# Varying a minibinder along one strand of a galectin

A lone tryptophan stood out at this site, a broad aromatic ring beside a target strand that carried a glutamate and ran on into lysines and an arginine. The target was a galectin, possibly a single domain of it, and its partner was a minibinder of 92 residues. Every structure and outcome described here was computed, and none was measured.

The target sequence: MPVQFEAFCSGGLVPGWSLMVQGQTNSKDDEFEINFLSESGDIAFHFKPRFSNATLVCNSFQTSHWGEEEVFNVFPLELKEPFEIEIFSDSEYFHVFIQENKVAQYEHRHKPLASINKVQVLNDLRFPLVELSKKRLYRSAL

The starting binder: GIAFARVVYRRPADPRDTGRITAEVQFFDEDGNLLEAIPLGLPGMTLDEALAAQRRAVAERGLALDEDGVDVRQLTDDEWVTVNVTYRLIPA

Structure prediction before any mutation:
């Protein structure tokens, strides 16, 4: 998958960062994923909608292996329709919202949280808008 | 006083069209009024280079980037990728 967005979170992903992704899929078979990565290259949080069975899959890739998948069945996405996904972290969980509905929460498996320092959006999305901000500066007033 | 700095970085979506990249550093007051815009005039400039220039321009004014006050926004359409990186500023 091509990288649509990649950014480093200076100081690491501690409570206070949020990610917003808007876009729409190109076809029913297009998949995209959102990854939060550590300094070591591990995937602290992998988030992947599966349109084929209308599930959201969350996992982590640590020490050269995938952990146990967590699967969520609230799926407010439709192919070729605009969507908005928001992901933020507190000290215990990643929280995922789609179209302003809470759809998943994922307990942190990777620590320390400060070592989680990169966000990637991998995809075939149309018209992606990606915004990454600290909580104290939610959606810049500028 | 100067409260925010923003890099505005814009490149063609076609990676083969390297001659049309633009970047600048903007400074704003507390109310969001633009105080100054500094073009970064090197063809082929990367986002990392523009961010490094932002850090230098902020430091030249006796200020530093607040790592707890940052917003990165990227919009991609068929023609352009536009990236805005805005930091709140603190004393150096």
């Amino acid at each position: 998958m091509p990288v649509q967005f990649e950014a480093f979170c200076s100081g690491g992903l501690v409570p206070g960062w949020s990610l917003m992704v808007q876009g729409q899929t190109n076809s029913k078979d297009d998949e995209f994923e959102i990854n939060f990565l550590s300094e070591s290259g591990d995937i602290a949080f992998h988030f992947k909608p599966r349109f084929s069975n209308a599930t959201l899959v969350c996992n982590s890739f640590q020490t050269s292996h995938w952990g146990e998948e967590e699967v969520f069945n609230v799926f407010p996405l439709e192919l070729k329709e605009p969507f908005e996904i928001e992901i933020f972290s507190d000290s215990e969980y990643f929280h995922v919202f789609i179209q302003e509905n809470k759809v998943a929460q994922y307990e942190h498996r990777h620590k320390p949280l400060a070592s989680i320092n990169k966000v990637q959006v991998l995809n075939d999305l149309r018209f992606p808008l990606v915004e990454l901000s600290k909580k104290r500066l939610y959606r810049s007033a500028l | 006083g100067i409260a925010f700095a923003r890099v505005v970085y814009r490149r063609p979506a076609d990676p083969r069209d390297t001659g049309r990249i633009t970047a600048e550093v903007q400074f704003f007051d507390e109310d969001g009024n633009l105080l100054e815009a500094i073009p970064l005039g090197l063809p082929g400039m990367t986002l990392d280079e523009a961010l490094a220039a932002q850090r230098r321009a902020v430091a030249e004014r006796g200020l530093a980037l607040d790592e707890d006050g940052v917003d990165v926004r990227q919009l991609t359409d068929d023609e352009w990728v536009t990236v805005n990186v805005t930091y709140r500023l603190i004393p150096a």

In the starting model, the binder's fifth strand lay along the target strand, with backbone hydrogen bonds joining binder V70, V72, Q74 and T76 to target K134, L132, V130 and P128, respectively. Binder V70 also rested against that tryptophan, W17. Each trial mutated the best design so far, called the incumbent, and was judged against it. All mutations were in the binder.

Trial 1. D68L put a leucine in the loop before the fifth strand, where the aspartate had formed salt bridges with target K134 and R136. The variant was a far poorer predicted binder, and the starting design remained the incumbent. It could not be placed reliably on the target, so its contacts were unknown. A hydrocarbon side chain was probably a poor substitute for an acid beside two positive charges.

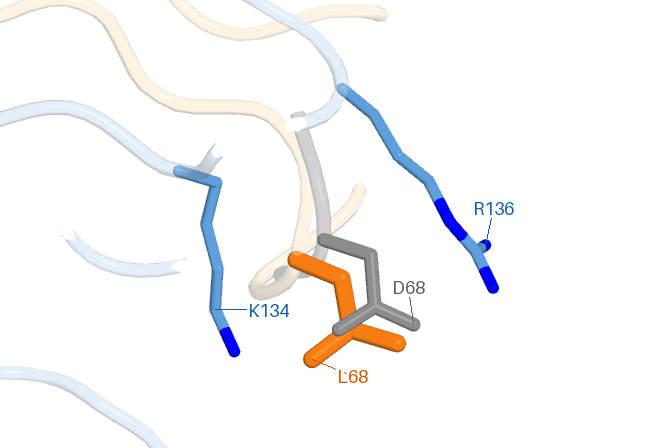
D68L, laid onto the incumbent's pose near target K134 and R136, with the old side chain in gray, the new one in orange and target residues in blue. Here and below, any dashes link polar atoms that lie close in one sampled model; the text counts only contacts that most of the models share.

Trial 2. V72I enlarged a valine in the fifth strand that leaned on target F5 and paired with the backbone of target L132. Predicted affinity was much higher, and the variant became the incumbent. The isoleucine kept the same partners. It retained the branched shape that suits a strand, and its extra carbon may have filled the space against the phenylalanine ring more completely.

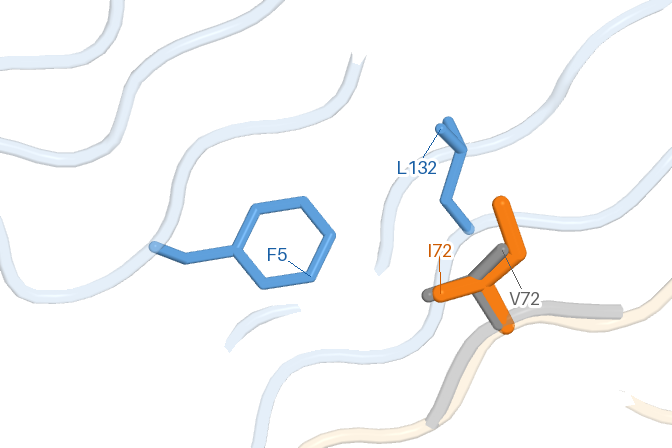
V72I beside target F5 and L132.

Trial 3. D68E lengthened the acid that paired with target K134, while D78W replaced a loop aspartate that only grazed target F127. Together they were predicted to destabilize the complex severely, and both were dropped. No dependable binding arrangement emerged. The extra reach at one position or the bulky ring at the other might have been responsible, but this trial could not separate them.

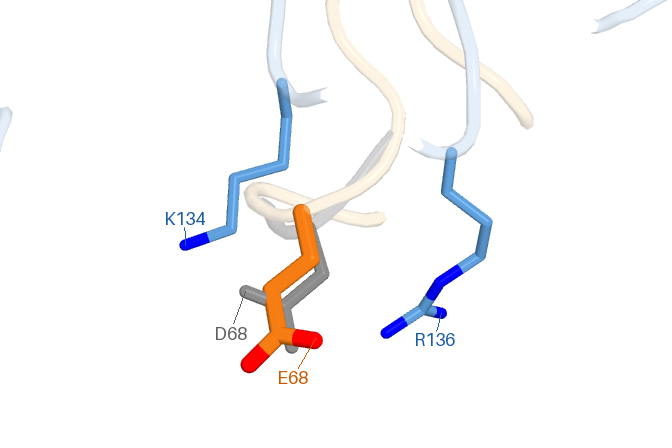
D68E, superimposed on the incumbent's pose, with target K134 and R136.

Trial 4. D71T and L75R both altered the fifth strand. The aspartate had touched target E131, S133 and L137, with its negative charge close to that of E131, and the leucine had lain against target L129. The pair came out ahead in the prediction and was carried forward. Binder T71 still touched E131 and S133, and R75 still met L129. Relief of the repulsion between two acids was a plausible reason, although neither mutation was tested alone.

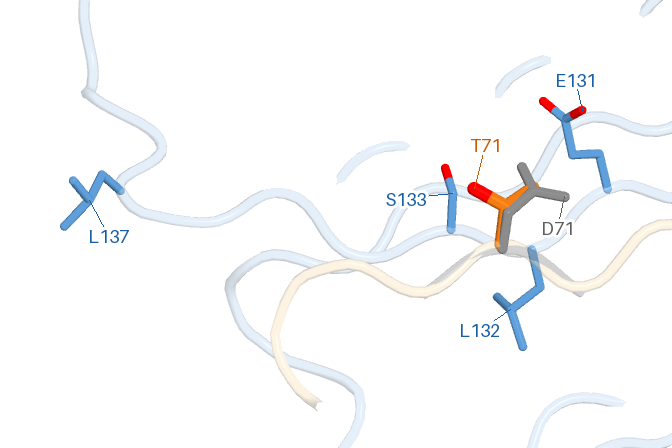
D71T among target E131, L132, S133 and L137.

Trial 5. R88P removed an arginine in the sixth strand that sat against target R136, one positive charge next to another. Predicted affinity was essentially unchanged, and the incumbent stayed. The proline made no lasting contact with the target. The repulsion may have mattered little, or its relief may have been offset by the cost of putting proline in a strand.

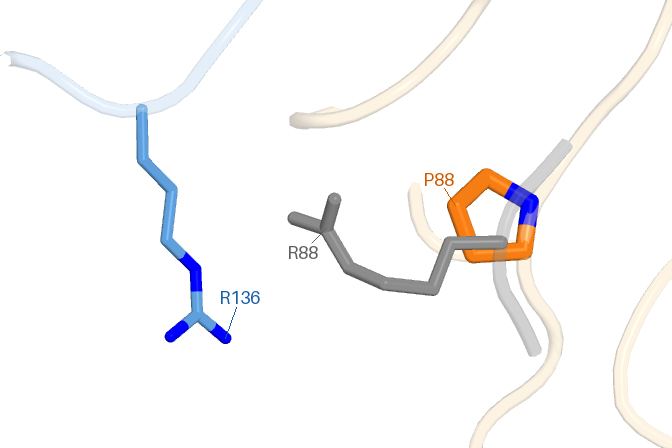
R88P with target R136.

Trial 6. R73W exchanged a fifth-strand arginine that lay against target L129 and E131 and formed a salt bridge with the latter. The variant fell far behind in the prediction and was discarded. The tryptophan reached L129 but no longer engaged E131. Losing the charge pair probably hurt, and a large, rigid ring may also have fitted poorly where a flexible chain had been.

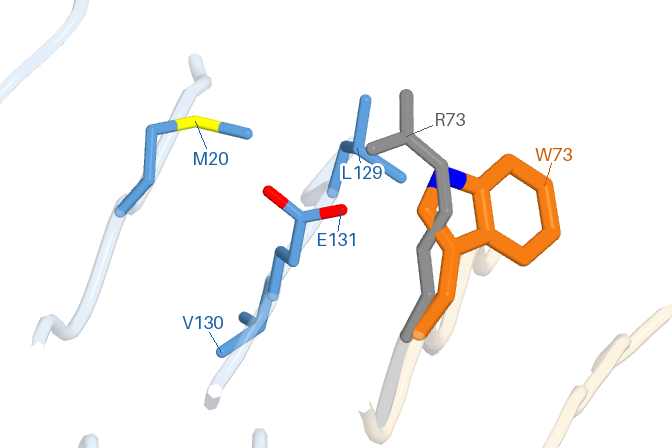
R73W near target M20, L129, V130 and E131.

Trial 7. L65V shortened a leucine in the fourth strand that had no consistent contact with the target. The prediction put the two designs about level, so the leucine was retained. Valine likewise stayed out of the interface, and the binder's fold apparently accommodated either hydrophobic residue.

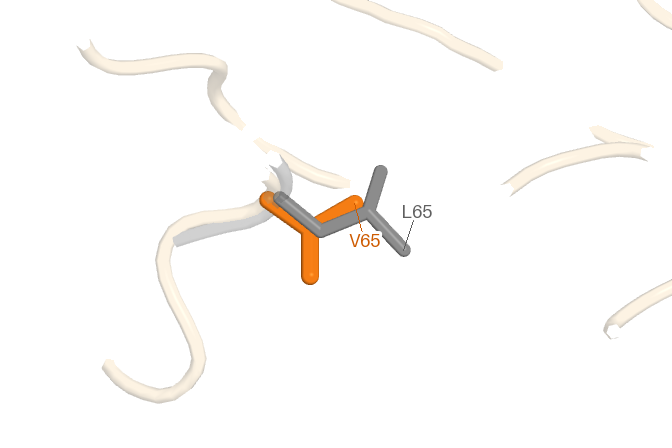
L65V, with no target residue near enough to be drawn.

Trial 8. T76L changed the end of the fifth strand, where threonine rested on target P128 and shared a backbone hydrogen bond with it. This was a poorer predicted binder and was not kept. The binder sat differently on the target, and the leucine found no stable partner. The larger, nonpolar side chain may have been hard to accommodate while the backbones stayed paired.

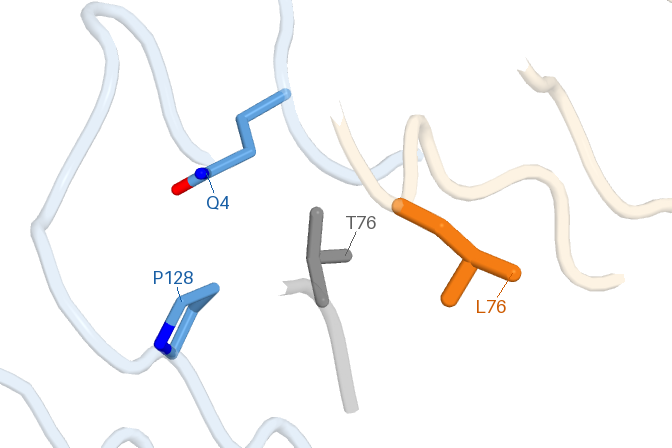
T76L with target Q4 and P128.

Trial 9. Q74M replaced a fifth-strand glutamine that hydrogen-bonded to the backbone of target Q4, touched target F5 and paired through its own backbone with target V130. Predicted affinity was much lower, and the glutamine stayed. Methionine preserved the contacts with F5 and V130 but lost the bond to Q4. Because the two side chains are similar in size, the result pointed to the amide, whose hydrogen bonding a thioether cannot reproduce.

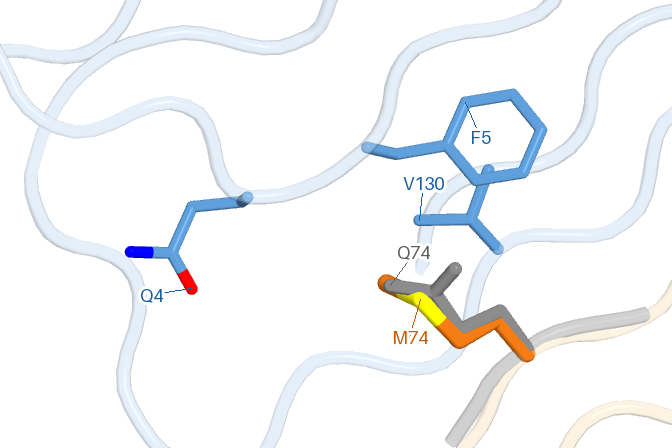
Q74M beside target Q4, F5 and V130.

Trial 10. I21T altered a loop residue with no regular target contact, and T76S trimmed a methyl group from the threonine on target P128. The combination made no appreciable difference to the prediction, and neither mutation was adopted. Binder T21 remained out of contact, while S76 kept both the packing and the backbone bond with P128. The methyl group seemed dispensable, unless the two changes had offset each other.

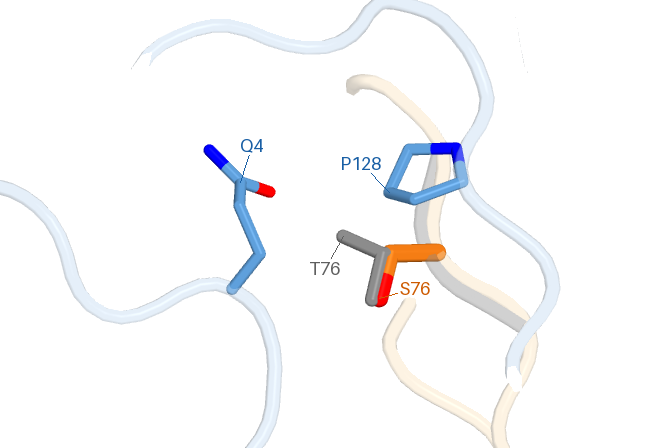
T76S near target Q4 and P128.

Trial 11. G69D added a side chain to the loop before the fifth strand, where glycine only brushed target K134. The mutation was predicted to stabilize the complex and joined the incumbent. The aspartate made just glancing contact with target K134 and R136, and binder I72 lost a packing contact with target L132, so the contacts did not explain the gain. One possibility was that replacing glycine, the most flexible residue, steadied the loop.

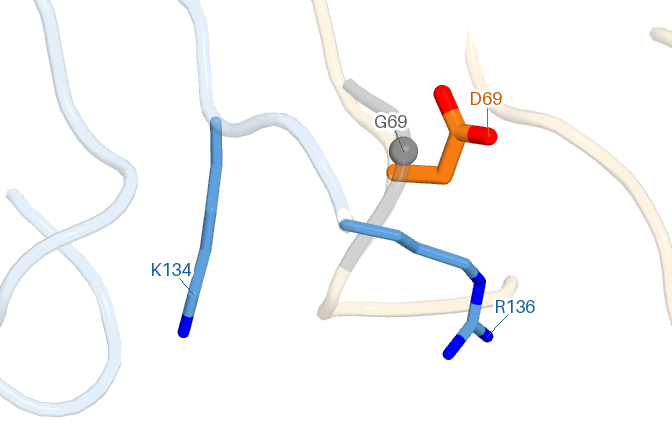
G69D with target K134 and R136.

Trial 12. D66L replaced another aspartate in that loop, one that formed a salt bridge with target R136 in the incumbent. Predicted affinity was lower, and the mutation was set aside. The leucine had no persistent contact with the target. The simplest reading was that the charge pair had helped to tether the loop, and leucine offered the arginine nothing comparable.

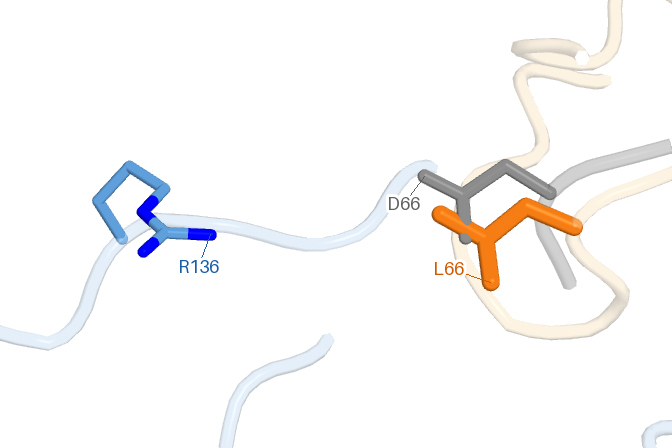
D66L with target R136.

Trial 13. D69N neutralized the aspartate that skimmed target K134 and R136, and R73P replaced the arginine that touched target L129 and paired with target E131. The result was a far poorer predicted binder, and the incumbent stood. The model gave no trustworthy placement. Proline was the likelier culprit, since it would remove both the charge and a backbone hydrogen-bond donor in mid-strand, but its effect was not isolated.

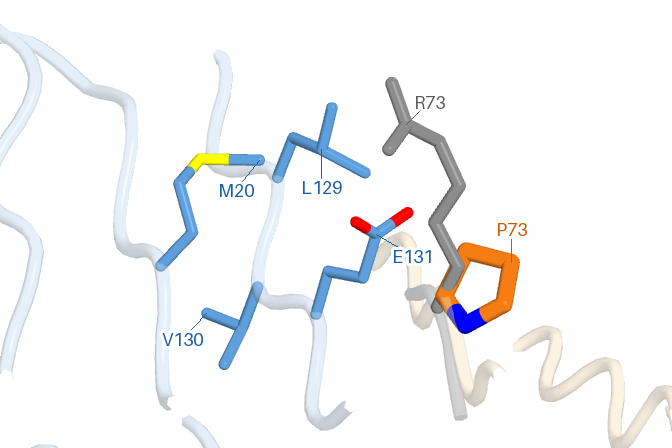
R73P, overlaid on the incumbent's pose, with target M20, L129, V130 and E131.

Trial 14. V25I added a carbon to a valine in the second strand, which did not engage the target in any sustained way. The variant was neither a better nor a poorer predicted binder, and the valine remained. Isoleucine did not engage the target either. The same substitution had mattered greatly at position 72, presumably because there it faced a target ring.

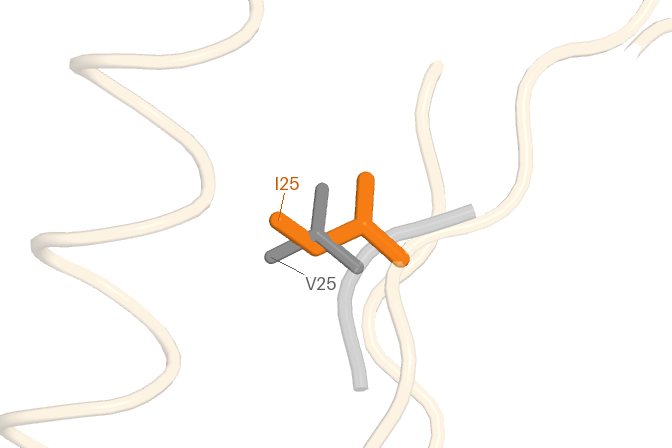
V25I, with no target residue within drawing range.

Trial 15. T76S, now on its own, shortened the threonine that sat on target P128 and bonded to its backbone. Predicted affinity held about steady, and the incumbent kept its threonine. Serine preserved both interactions, and binder I72 regained its packing against target L132. Set beside the leucine result, this suggested that a small hydroxyl-bearing residue suited the position, with or without the methyl group.

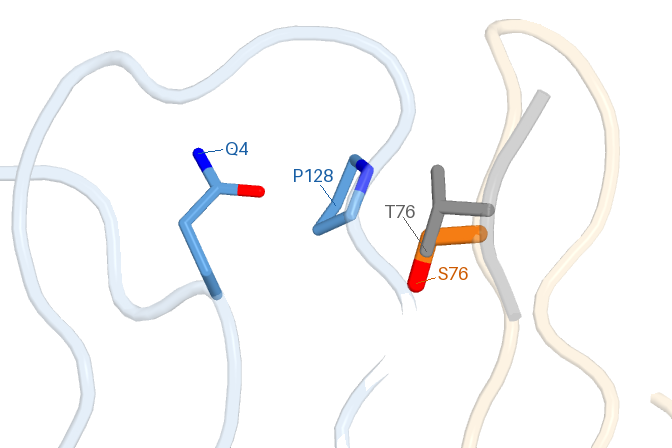
T76S beside target Q4 and P128.

Trial 16. D68Q and R73M removed two charges. The aspartate had touched target K134 and R136, forming a salt bridge with K134, and the arginine had touched target L129 while bridging to target E131. The variant came out behind in the prediction and was dropped. Binder Q68 hydrogen-bonded to K134 and made a backbone bond with R136, whereas M73 kept only L129. The new hydrogen bonds apparently did not make up for the lost salt bridges, though each mutation's share was unknown.

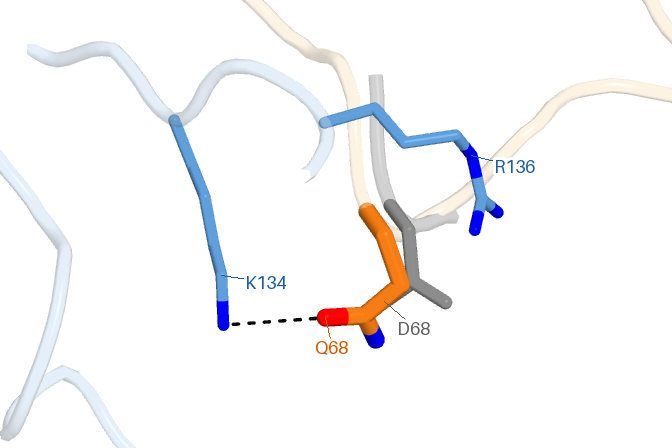
D68Q near target K134 and R136.

Trial 17. D68E alone extended the aspartate that lay against target K134 and R136 and paired with the lysine's charge. The prediction was close to a tie, so the aspartate stayed. Glutamate maintained the salt bridge with K134 and the contact with R136, suggesting that charge mattered more than length. That shifted suspicion for the third trial toward D78W, although the incumbent had changed in between.

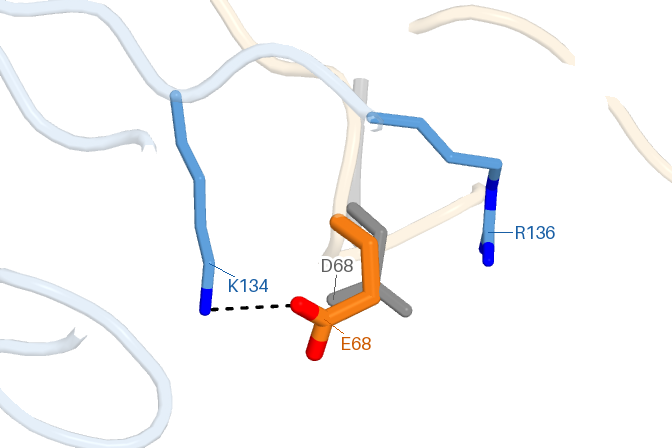
D68E beside target K134 and R136.

Trial 18. D66R reversed the charge of the loop aspartate paired with target R136. It was predicted to destabilize the complex and was not carried forward. The new arginine lay against R136, bringing like charges together, and binder D68 lost both its packing and its salt bridge with target K134. With leucine also disfavored here, the missing acid was the likely common cause, and the reversal seemed to disturb a neighbor as well.

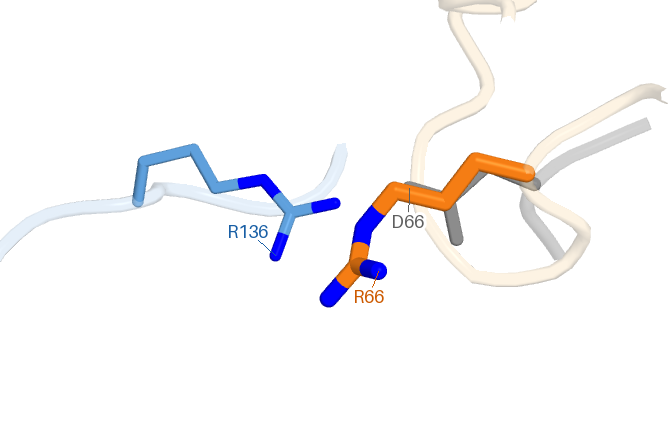
D66R beside target R136.

Trial 19. D69V put a nonpolar side chain in place of the loop aspartate that lightly touched target K134 and R136. Predicted affinity was about the same, and the incumbent was retained. Valine touched those residues just as lightly, and binder I72 again packed against target L132. The earlier gain at position 69 therefore probably owed more to replacing glycine than to adding a negative charge.

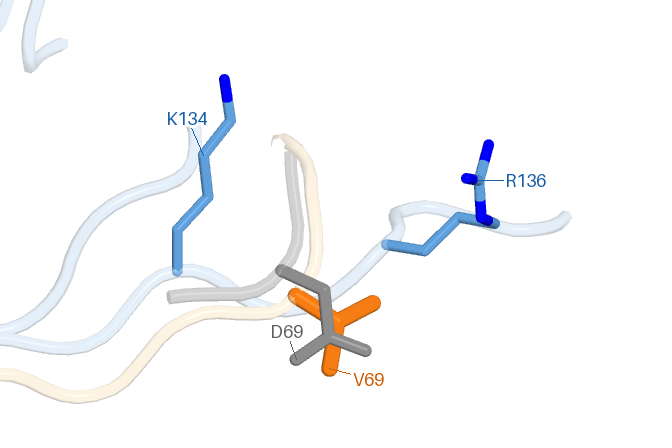
D69V near target K134 and R136.

The best design overall was the one from trial 11, which carried G69D, D71T, V72I and L75R. It was a far better predicted binder than the start, and its interface was modelled with confidence.

The final binder: GIAFARVVYRRPADPRDTGRITAEVQFFDEDGNLLEAIPLGLPGMTLDEALAAQRRAVAERGLALDEDDVTIRQRTDDEWVTVNVTYRLIPA

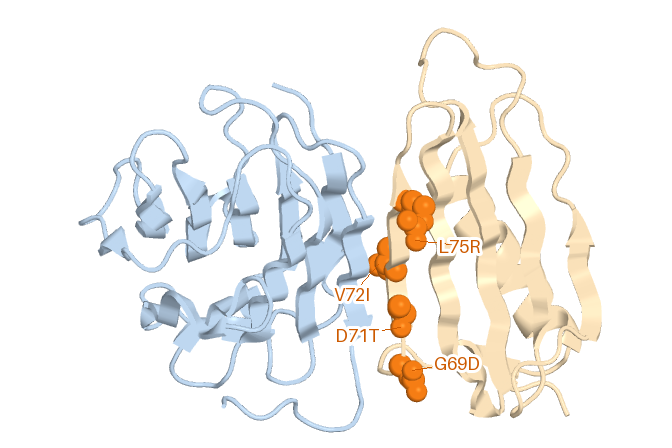
The whole final complex, with the target in pale blue, the binder in pale orange and the side chains that differ from the start as orange spheres.

What, then, did this target want? The predictions favored a binder strand, positions 70 to 76, paired backbone to backbone with the target from K134 to P128. Along it they favored isoleucine at 72 against target F5, glutamine at 74 reaching the backbone of target Q4, arginine at 73 opposite target E131, and a small threonine or serine at 76 on target P128. Threonine at 71 and arginine at 75 were favored as a pair, while the valine at 70, against target W17, was never varied.

In the preceding loop, the predictions favored acids at binder positions 66 and 68, facing target R136 and K134, with either aspartate or glutamate serving at 68. At 69, aspartate was preferred to glycine, and valine did about as well. Conservative changes away from the interface offered no evident gain. The things to avoid, by these predictions, were removing or reversing the paired charges, giving up the amide at 74, placing a bulky hydrophobic residue at 73 or 76 and, probably, interrupting the pairing strand with proline.